# Fitting a nanobody to a zinc ribbon protein

The surface this nanobody covers combines helical patches with a long loop bearing hydrophobic side chains and a pair of cysteines. It belongs to the target, a zinc ribbon domain-containing protein from Bacteroidota. Every structure and binding effect described here is computed, and none is measured.

Target sequence: MDSTGKQRARYVIEYFSNLMTATERLALRHIRSECKLAGVENQNLVNAYYKKGWLSTDPEVLALLNQGADQFMLNCAERILKEKPDEVFLNLCPRCGKLARTPQAKQCRFCGEDWH

Starting nanobody: QVQLQESGGGLVQAGGSLRLSCAASGNIFRINLMGWYRQAPGKERELVAGIYRNGRTFYADSVKGRFTISRDNAKNTVYLQMNSLKPEDTAVYYCAVLGLGPGVGGENRFYWGQGTQVTVSS

Predicted structure:
């Protein structure tokens, strides 16, 4: 279920991660670490992740994750788009309006429109 | 609701110039791309020129060097300066904006003007 909003959030986080706050970057790392540890029952490995800071106990980080990983990513991208709209290039296809795969793409993978 | 106010079309002799304007108003959240499209009789609507929020522009090959798009972000207004007009430029010209809908994760939405006729006589 990749909604337009989720696709856009992944694009913003992937290509404009420099616009994330330090707390947001730690939250993203926490999520990714949880994914890597899914189904793992080795407490020494989990403890190592906390020791390295890949999992966080910081209340500010955990508050960003209160509604789950998908909602965090949507909220993060929307904050960036609201606060720094001139610093994010959304490479939207001028024919169909869908988001290109990268900021550098010059052709729509959905409708074939070319804009270079 | 979104409104687009187009102006500047008309009749002009070949070699002449026209300037199209389009102002967007209403519930436009985060306009990201503004552009001009045209449709001649019996043909599909085609992209003429566009300008992204960051100022990046693009042009159809048939108009490069003759048309210039510009944007006033404070007024949510796009302009198309059309120079060295040819009879082949005759069409209905449509302003369009592409923006993010309201709310977190909102859909990308096109909003279209009603079109303005540009006629270039030989």
């Amino acid at each position: 279920m990749d909604s337009t909003g989720k696709q856009r959030a992944r694009y913003v986080i992937e290509y404009f991660s420099n616009l994330m706050t330090a707390t947001e970057r730690l939250a993203l790392r926490h999520i990714r670490s949880e994914c890597k540890l899914a189904g793992v029952e080795n407490q020494n490995l989990v403890n190592a992740y906390y020791k390295k800071g890949w999992l966080s106990t910081d209340p500010e980080v955990l508050a960003l994750l209160n509604q789950g990983a998908d909602q965090f990513m949507l909220n993060c991208a929307e904050r960036i788009l609201k606060e720094k709209p001139d610093e994010v290039f959304l490479n939207l296809c001028p024919r169909c309006g869908k988001l290109a795969r990268t900021p550098q793409a010059k052709q729509c993978r959905f409708c074939g429109e070319d804009w270079h | 609701q979104v409104q687009l106010q187009e102006s500047g079309g008309g009749l002009v002799q070949a070699g002449g110039s026209l300037r199209l304007s389009c102002a967007a108003s209403g519930n436009i959240f985060r306009i990201n791309l503004m552009g001009w499209y045209r449709q001649a009789p019996g043909k599909e609507r085609e992209l003429v020129a566009g300008i992204y929020r960051n100022g990046r522009t693009f042009y159809a090959d048939s108009v490069k060097g003759r048309f210039t798009i510009s944007r006033d972000n404070a007024k949510n207004t796009v302009y198309l300066q059309m120079n060295s007009l040819k009879p082949e430029d005759t069409a209905v010209y449509y302003c369009a904006v592409l923006g993010l809908g309201p709310g977190v994760g909102g859909e990308n939405r096109f909003y279209w003007g009603q079109g303005t006729q540009v006629t270039v006589s030989s």

Residues are numbered sequentially along each chain, without an antibody numbering scheme. Each step makes swaps in the parent sequence, the best binder so far, and is compared with it. CDR1, CDR2 and CDR3 are the nanobody's three binding loops.

## Around the target's Pro94

Step 1. What happens to binding when the nanobody carries Phe58Asp and Phe110Tyr?

Prediction: Binding probably deteriorates sharply. In the parent, Phe58 of CDR2 rests against the target's Pro94 and Trp115, while Phe110 of CDR3 covers target residues Pro94 through Gly97. The variant cannot be placed reliably, so its contacts are unknown. Both swaps add polarity around the proline, which may be costly, but their effects cannot be separated here.

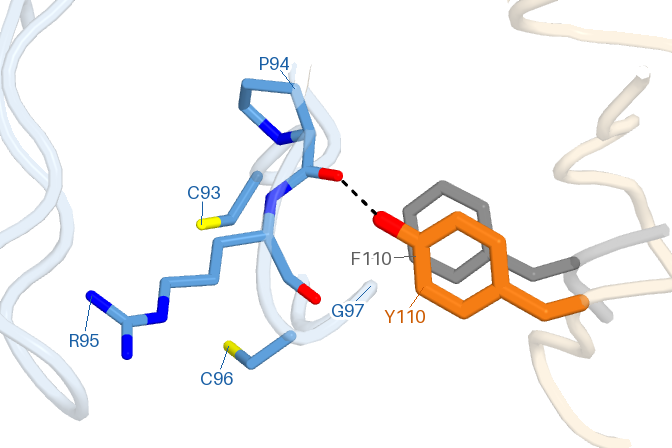
Phe110Tyr beside target residues Cys93 to Gly97, with the old side chain gray, the new one orange and the target's residues blue. These views use one predicted model apiece and draw its polar contacts as dashes; the text counts only contacts that most of the models share.

Step 2. Is this binder improved by Phe58Tyr with Val104Ser?

Prediction: It appears not; binding worsens. Tyr58 keeps the target's Trp115 but loses Pro94. In CDR3, Val104 lies against the target's helical Leu74 and Glu78, whereas serine finds no lasting partner. The binder's Asn108 also loses its hydrogen bond to the target's Gly97 backbone. Reduced nonpolar contact at either site could explain the decline.

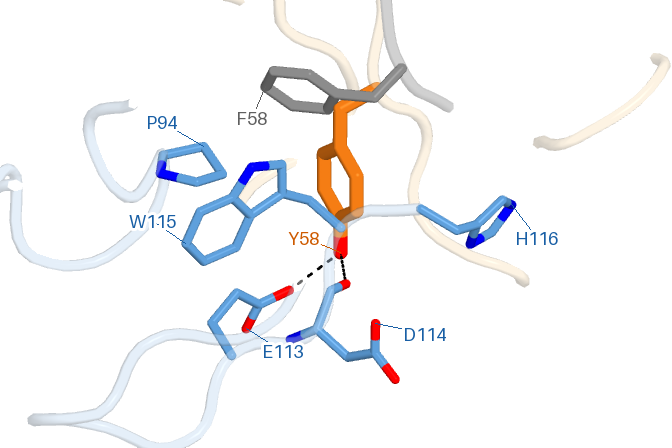
Phe58Tyr near the target's Pro94, Trp115 and His116.

Step 3. Is the Leu98Tyr, Gly103Asn variant an improvement over the parent sequence?

Prediction: No, it is a long way backward, with no trustworthy model of the complex. Both positions lie in CDR3: the parent's Leu98 sits against the target's Leu92 and Gly97, and Gly103 only grazes the target's Glu78. Tyrosine may crowd the first site, or losing glycine may restrict the loop.

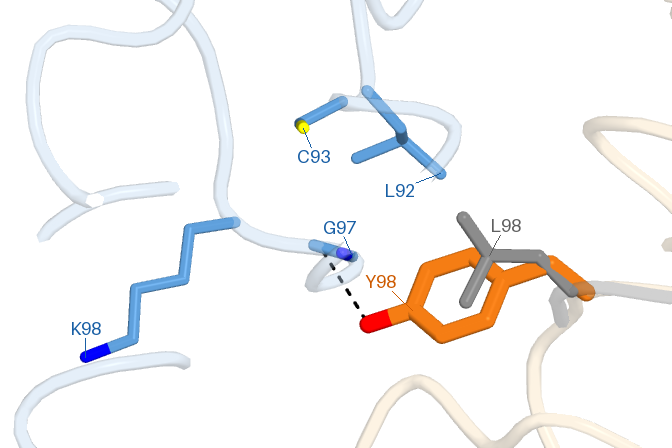
Leu98Tyr beside the target's Leu92, Cys93, Gly97 and Lys98.

## CDR3 and the target's N-terminal end

Step 4. What verdict would you give Gly105Asp with Glu107Asp?

Prediction: Neutral; binding is about flat. The shorter acid at CDR3 position 107 preserves the hydrogen bond to the target's Thr4. Asp105, like the glycine before it, only brushes the target, including Gly5 and Arg8. A new hydrogen bond from the binder's Val104 backbone to that arginine brings no evident benefit. The parent stays.

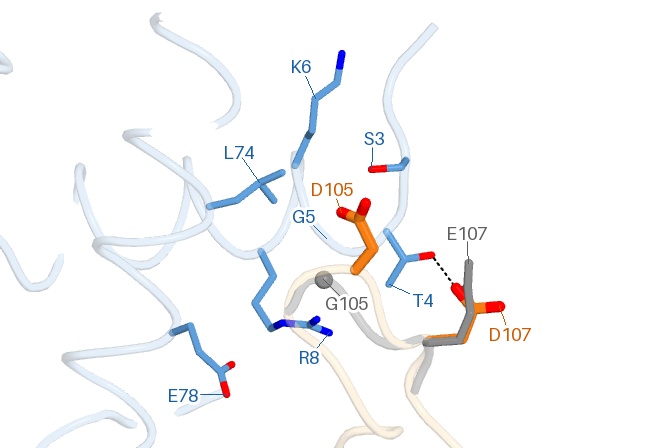
Gly105Asp and Glu107Asp near target residues Ser3 to Lys6, Arg8, Leu74 and Glu78.

Step 5. In which direction do Val104Tyr and Gly105Asp shift affinity?

Prediction: Upward; affinity likely rises, and both swaps enter the parent sequence. Where valine meets the target's Leu74 and Glu78, Tyr104 meets Leu74 and Lys6, and its backbone hydrogen-bonds to the target's Ser3 and Gly5. Asp105 just skims the target's Ser3. The loop rearranges, with the binder's Gly101 replacing Gly106 and Asn108 as hydrogen-bond partner to the target's Arg8. The new anchoring at 104 is a plausible cause, although aspartate may help shape the loop.

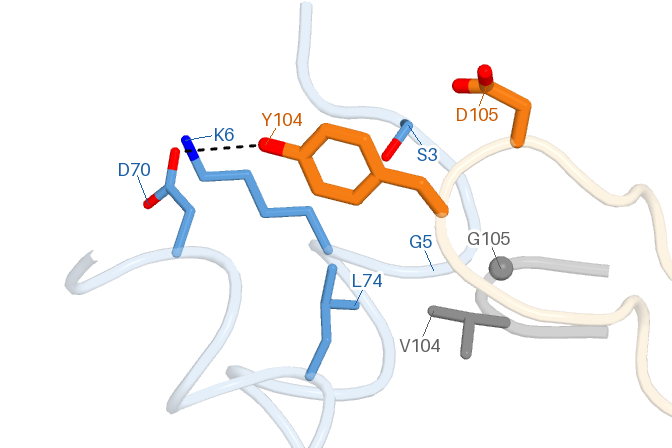
Val104Tyr and Gly105Asp near the target's Ser3, Gly5, Lys6, Asp70 and Leu74, with the old binder laid onto the new pose.

## Along the target's Pro85 to Gly97

Step 6. What happens to binding with Arg53Leu?

Prediction: Binding probably deteriorates. Arg53 of CDR2 leans on the target's Pro85 and forms a salt bridge with Asp86. Leucine keeps the proline contact but cannot pair with an acid. The binder's Arg30 also shifts, giving up its salt bridge to the target's Glu78. Charge pairing seems valuable along this edge.

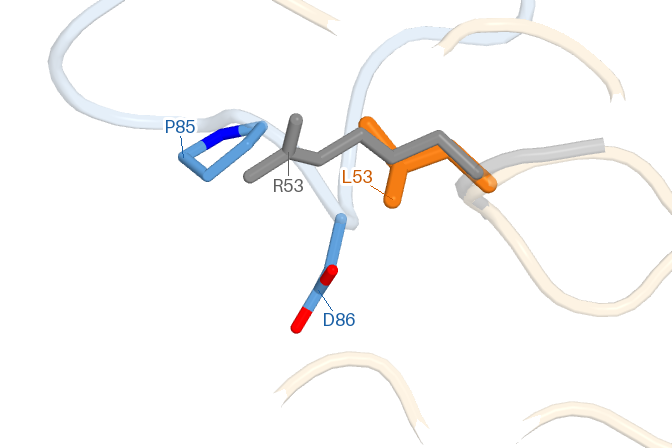
Arg53Leu beside the target's Pro85 and Asp86.

Step 7. Is the binder improved by Phe58Leu?

Prediction: It appears so, and Leu58 is carried forward. Leucine touches the same target residues as phenylalanine, Pro94 and Trp115. The binder even loses a hydrogen bond from Tyr52 to that tryptophan, so the contacts do not explain the gain. Perhaps a smaller nonpolar side chain fits more comfortably, which would be consistent with the poorer variants carrying aspartate or tyrosine here.

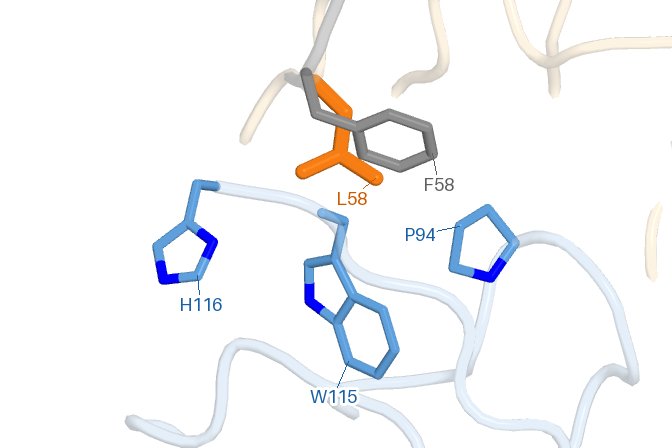
Phe58Leu beside the target's Pro94, Trp115 and His116.

Step 8. Is Phe110Tyr on its own an improvement over the parent sequence?

Prediction: No, it is a step backward. Tyrosine gains a hydrogen bond to the target's Pro94 backbone but gives up phenylalanine's broad contact with Pro94 through Gly97. The binder's framework residue Tyr37 also stops pressing against the proline. One hydrogen bond apparently cannot repay the lost packing, and this swap may account for part of the drop in step 1.

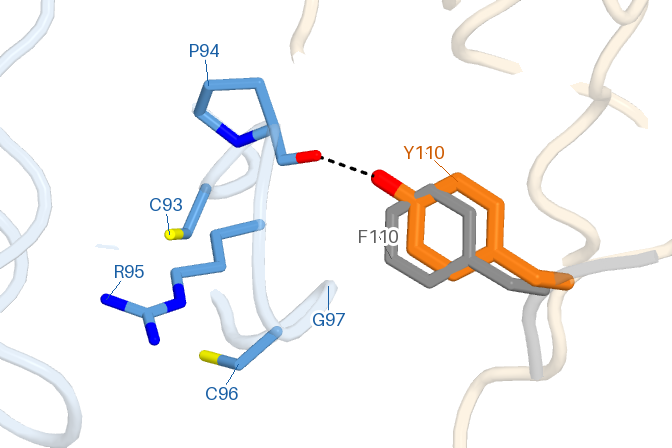
Phe110Tyr against target residues Cys93 to Gly97.

Step 9. How would you judge Asn32Tyr with Leu33Ile, both in CDR1?

Prediction: Unfavourable; binding goes down. Position 32 leaves the target's Leu92 for Leu81 and Leu90, adding a hydrogen bond to the Leu81 backbone. Position 33 moves from the target's Pro94 to Leu92, and the binder's Tyr37 and Phe110 lose their packing against Pro94 too. Uncovering the proline may outweigh the new contacts, whichever swap is responsible.

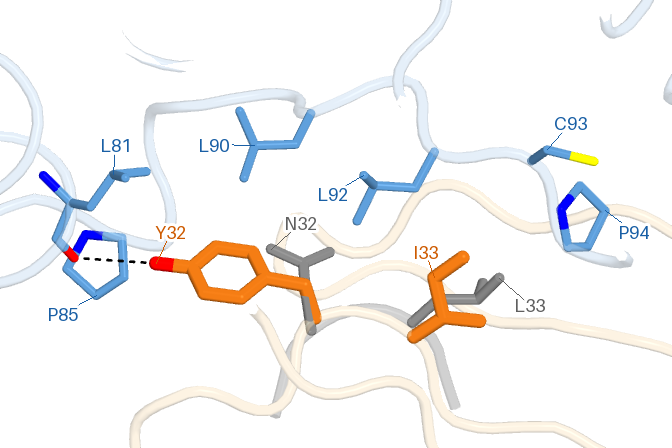
Asn32Tyr and Leu33Ile near the target's Leu81, Leu90, Leu92 and Pro94.

Step 10. Which way do Leu33Gly and Gly101Pro move affinity?

Prediction: Downward; affinity likely drops steeply, and the binder's position becomes uncertain. Glycine removes the side chain with which Leu33 touches the target's Pro94. Proline stiffens CDR3 just where the Gly101 backbone hydrogen-bonds to the target's Arg8. Either change could be disruptive.

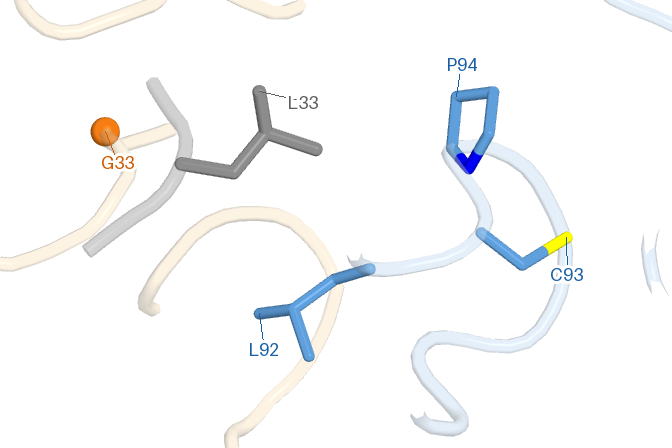
Leu33Gly beside the target's Leu92, Cys93 and Pro94.

Step 11. What becomes of binding with Tyr52Gln and Leu98Ile?

Prediction: Binding probably deteriorates severely, and no dependable pose emerges. The parent's Tyr52, in CDR2, lies along target residues Phe89 through Leu92 and hydrogen-bonds to the Leu92 backbone. Glutamine lacks that broad aromatic face. Isoleucine branches closer to the backbone than Leu98 and may sit differently against the target's Leu92 and Gly97, so the cause remains open.

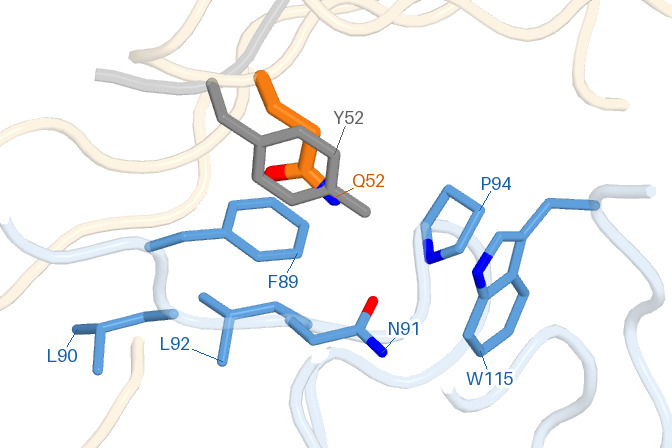
Tyr52Gln near target residues Phe89 to Leu92, Pro94 and Trp115.

## The Phe89 patch and the neighbouring helices

Step 12. Is the binder improved by Asn54Val with Tyr104Phe?

Prediction: It appears so, and both swaps join the parent sequence. In CDR2, Val54 keeps asparagine's contacts with the target's Val88 and Phe89 and adds Asp86. Phe104 retains the backbone hydrogen bonds to the target's Ser3 and Gly5, and now nestles against Lys6, Asp70 and Gln71 as well as Leu74. Both swaps remove polar groups, plausibly easing burial, but neither can take the credit alone.

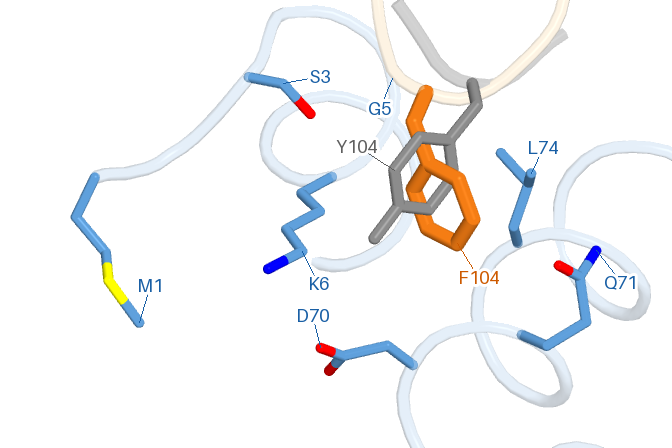
Tyr104Phe among the target's Ser3, Gly5, Lys6, Asp70, Gln71 and Leu74.

Step 13. Does the Leu33Val, Arg56Met variant improve on the parent sequence?

Prediction: No, it falls far behind. Met56 in CDR2 keeps arginine's contact with the target's Phe89 and removes a positive charge near the target's Lys106, which looks helpful in principle. However, Val33 loses Leu33's hold on the target's Pro94, and the salt bridge from the binder's Arg30 to the target's Glu78 disappears. Valine may be too short, though methionine could also contribute.

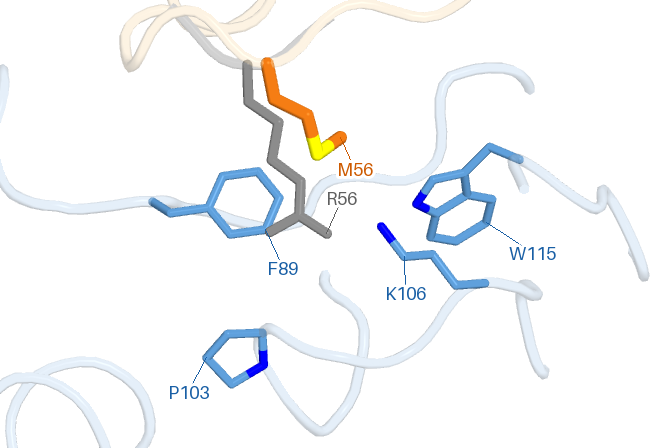
Arg56Met near the target's Phe89, Pro103, Lys106 and Trp115.

Step 14. What is your verdict on Tyr52Val with Leu98Ile?

Prediction: Strongly unfavourable; binding goes far down. Val52 still touches the target's Phe89 but loses both tyrosine's packing and its hydrogen bond at Leu92. Ile98 keeps the target's Leu92 and Gly97 and adds Pro94, while the binder's Leu33 slips off that proline and Arg30 loses its salt bridge. The contacts point toward the missing tyrosine, but Leu98Ile accompanies both replacements of Tyr52 and cannot be cleared.

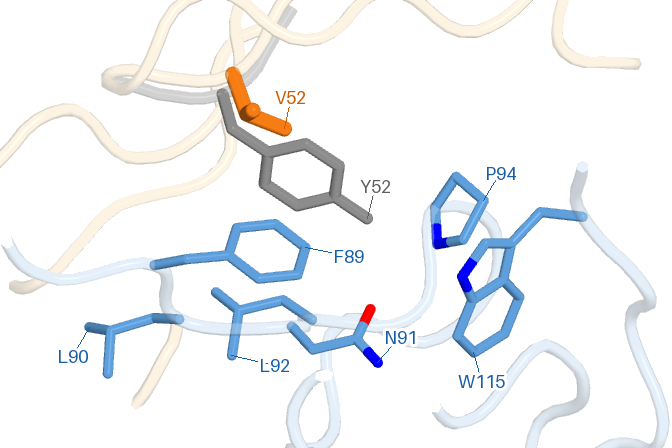
Tyr52Val near target residues Phe89 to Leu92, Pro94 and Trp115.

Step 15. In which direction does Val54Leu shift affinity?

Prediction: Downward; affinity likely drops a long way. Leucine touches the same target residues as valine, Asp86, Val88 and Phe89, and farther off the binder's Phe110 loses the target's Pro94. These contacts hardly explain so large a fall. One possibility is that the longer side chain nudges the whole binder out of place.

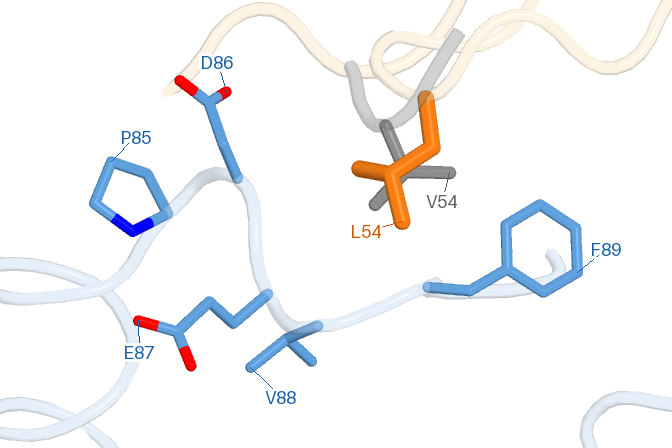
Val54Leu beside target residues Pro85 to Phe89.

Step 16. What happens to binding with Phe104Leu?

Prediction: Binding probably stays level, and the parent keeps phenylalanine. Leucine loses the target's Asp70 and Gln71 but holds Lys6 and Leu74, adds packing against Ser3, and preserves both backbone hydrogen bonds. An aromatic ring therefore seems optional, provided a sizeable hydrophobic side chain fills the site.

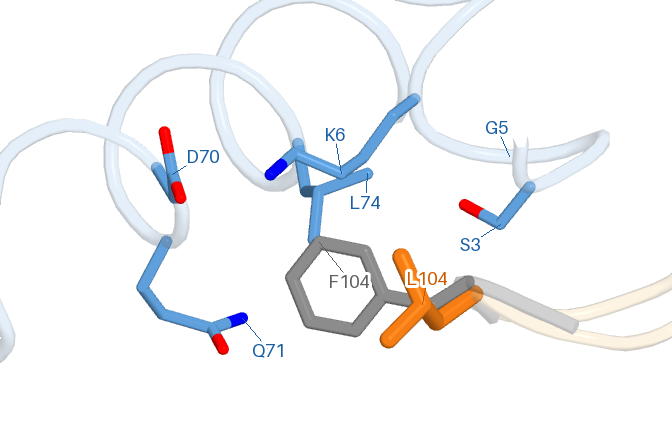
Phe104Leu among the target's Ser3, Gly5, Lys6, Asp70, Gln71 and Leu74.

Step 17. Is the binder improved by Asn108Ser?

Prediction: It appears not; binding worsens. Asn108 in CDR3 hydrogen-bonds to the target's Gly97 backbone, whereas serine makes only glancing contact with Gly97 and Leu92. The binder's Val54 also loses the target's Asp86. Serine can form hydrogen bonds, but it is probably too short to make this one.

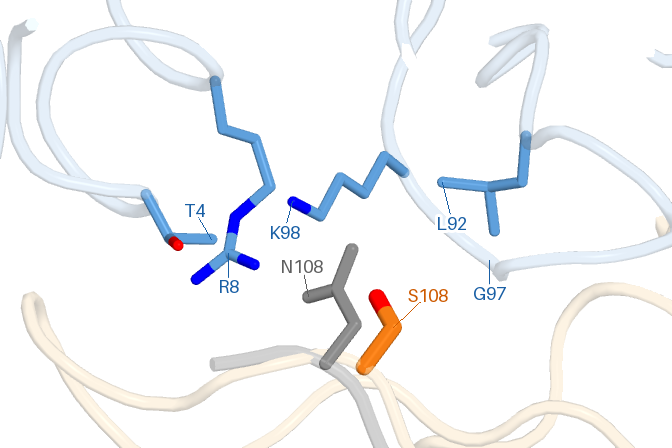
Asn108Ser near the target's Thr4, Arg8, Leu92, Gly97 and Lys98.

Step 18. Is the Asn32Val, Arg53Trp variant an improvement over the parent sequence?

Prediction: No, it is a step backward. Val32 keeps asparagine's contact with the target's Leu92 and adds Leu90. Trp53 stays against the target's Pro85 but trades the salt bridge with Asp86 for a hydrogen bond. As in step 6, the binder's Arg30 also loses the target's Glu78. The repetition suggests that the charge at 53 matters, although Val32 may play a part.

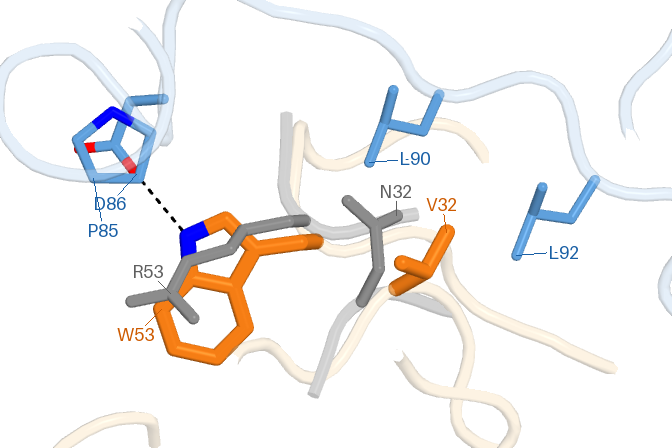
Arg53Trp and Asn32Val near the target's Pro85, Asp86, Leu90 and Leu92.

## The whole interface

The best design is the parent sequence from step 12, carrying Asn54Val, Phe58Leu, Val104Phe and Gly105Asp. It is predicted to bind far better than the starting nanobody, with a confidently modelled interface.

Final nanobody: QVQLQESGGGLVQAGGSLRLSCAASGNIFRINLMGWYRQAPGKERELVAGIYRVGRTLYADSVKGRFTISRDNAKNTVYLQMNSLKPEDTAVYYCAVLGLGPGFDGENRFYWGQGTQVTVSS

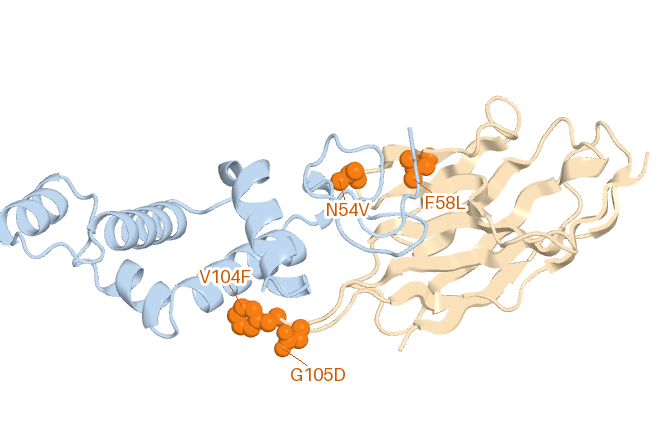
The whole final complex, with the target pale blue, the binder pale orange and the side chains that differ from the start as orange spheres.

The predictions favor a close, largely nonpolar cover over the target's Pro94, supplied by the binder's Leu33, Leu58 and Phe110 with framework Tyr37 and Leu47. Position 58 prefers leucine to phenylalanine, and 110 prefers phenylalanine to tyrosine. Beside them, Tyr52 and Leu98 hold the target's Leu92 and are best retained, though neither is tested alone. Position 54 suits compact valine against the target's Val88 and Phe89, while 104 accepts phenylalanine or leucine against the target's Lys6 and Leu74, with its backbone bonded to Ser3 and Gly5.

Around this core, the models favor polar side chains with the right reach and charge: the binder's Arg53 for the target's Asp86, Arg30 for Glu78, and Asn108 for the Gly97 backbone. They argue against adding polar groups around the target's Pro94, lengthening binder position 54, shortening 108 or removing the charge at 53. Shrinking 33 or 52 also looks risky, although that evidence comes only from paired swaps.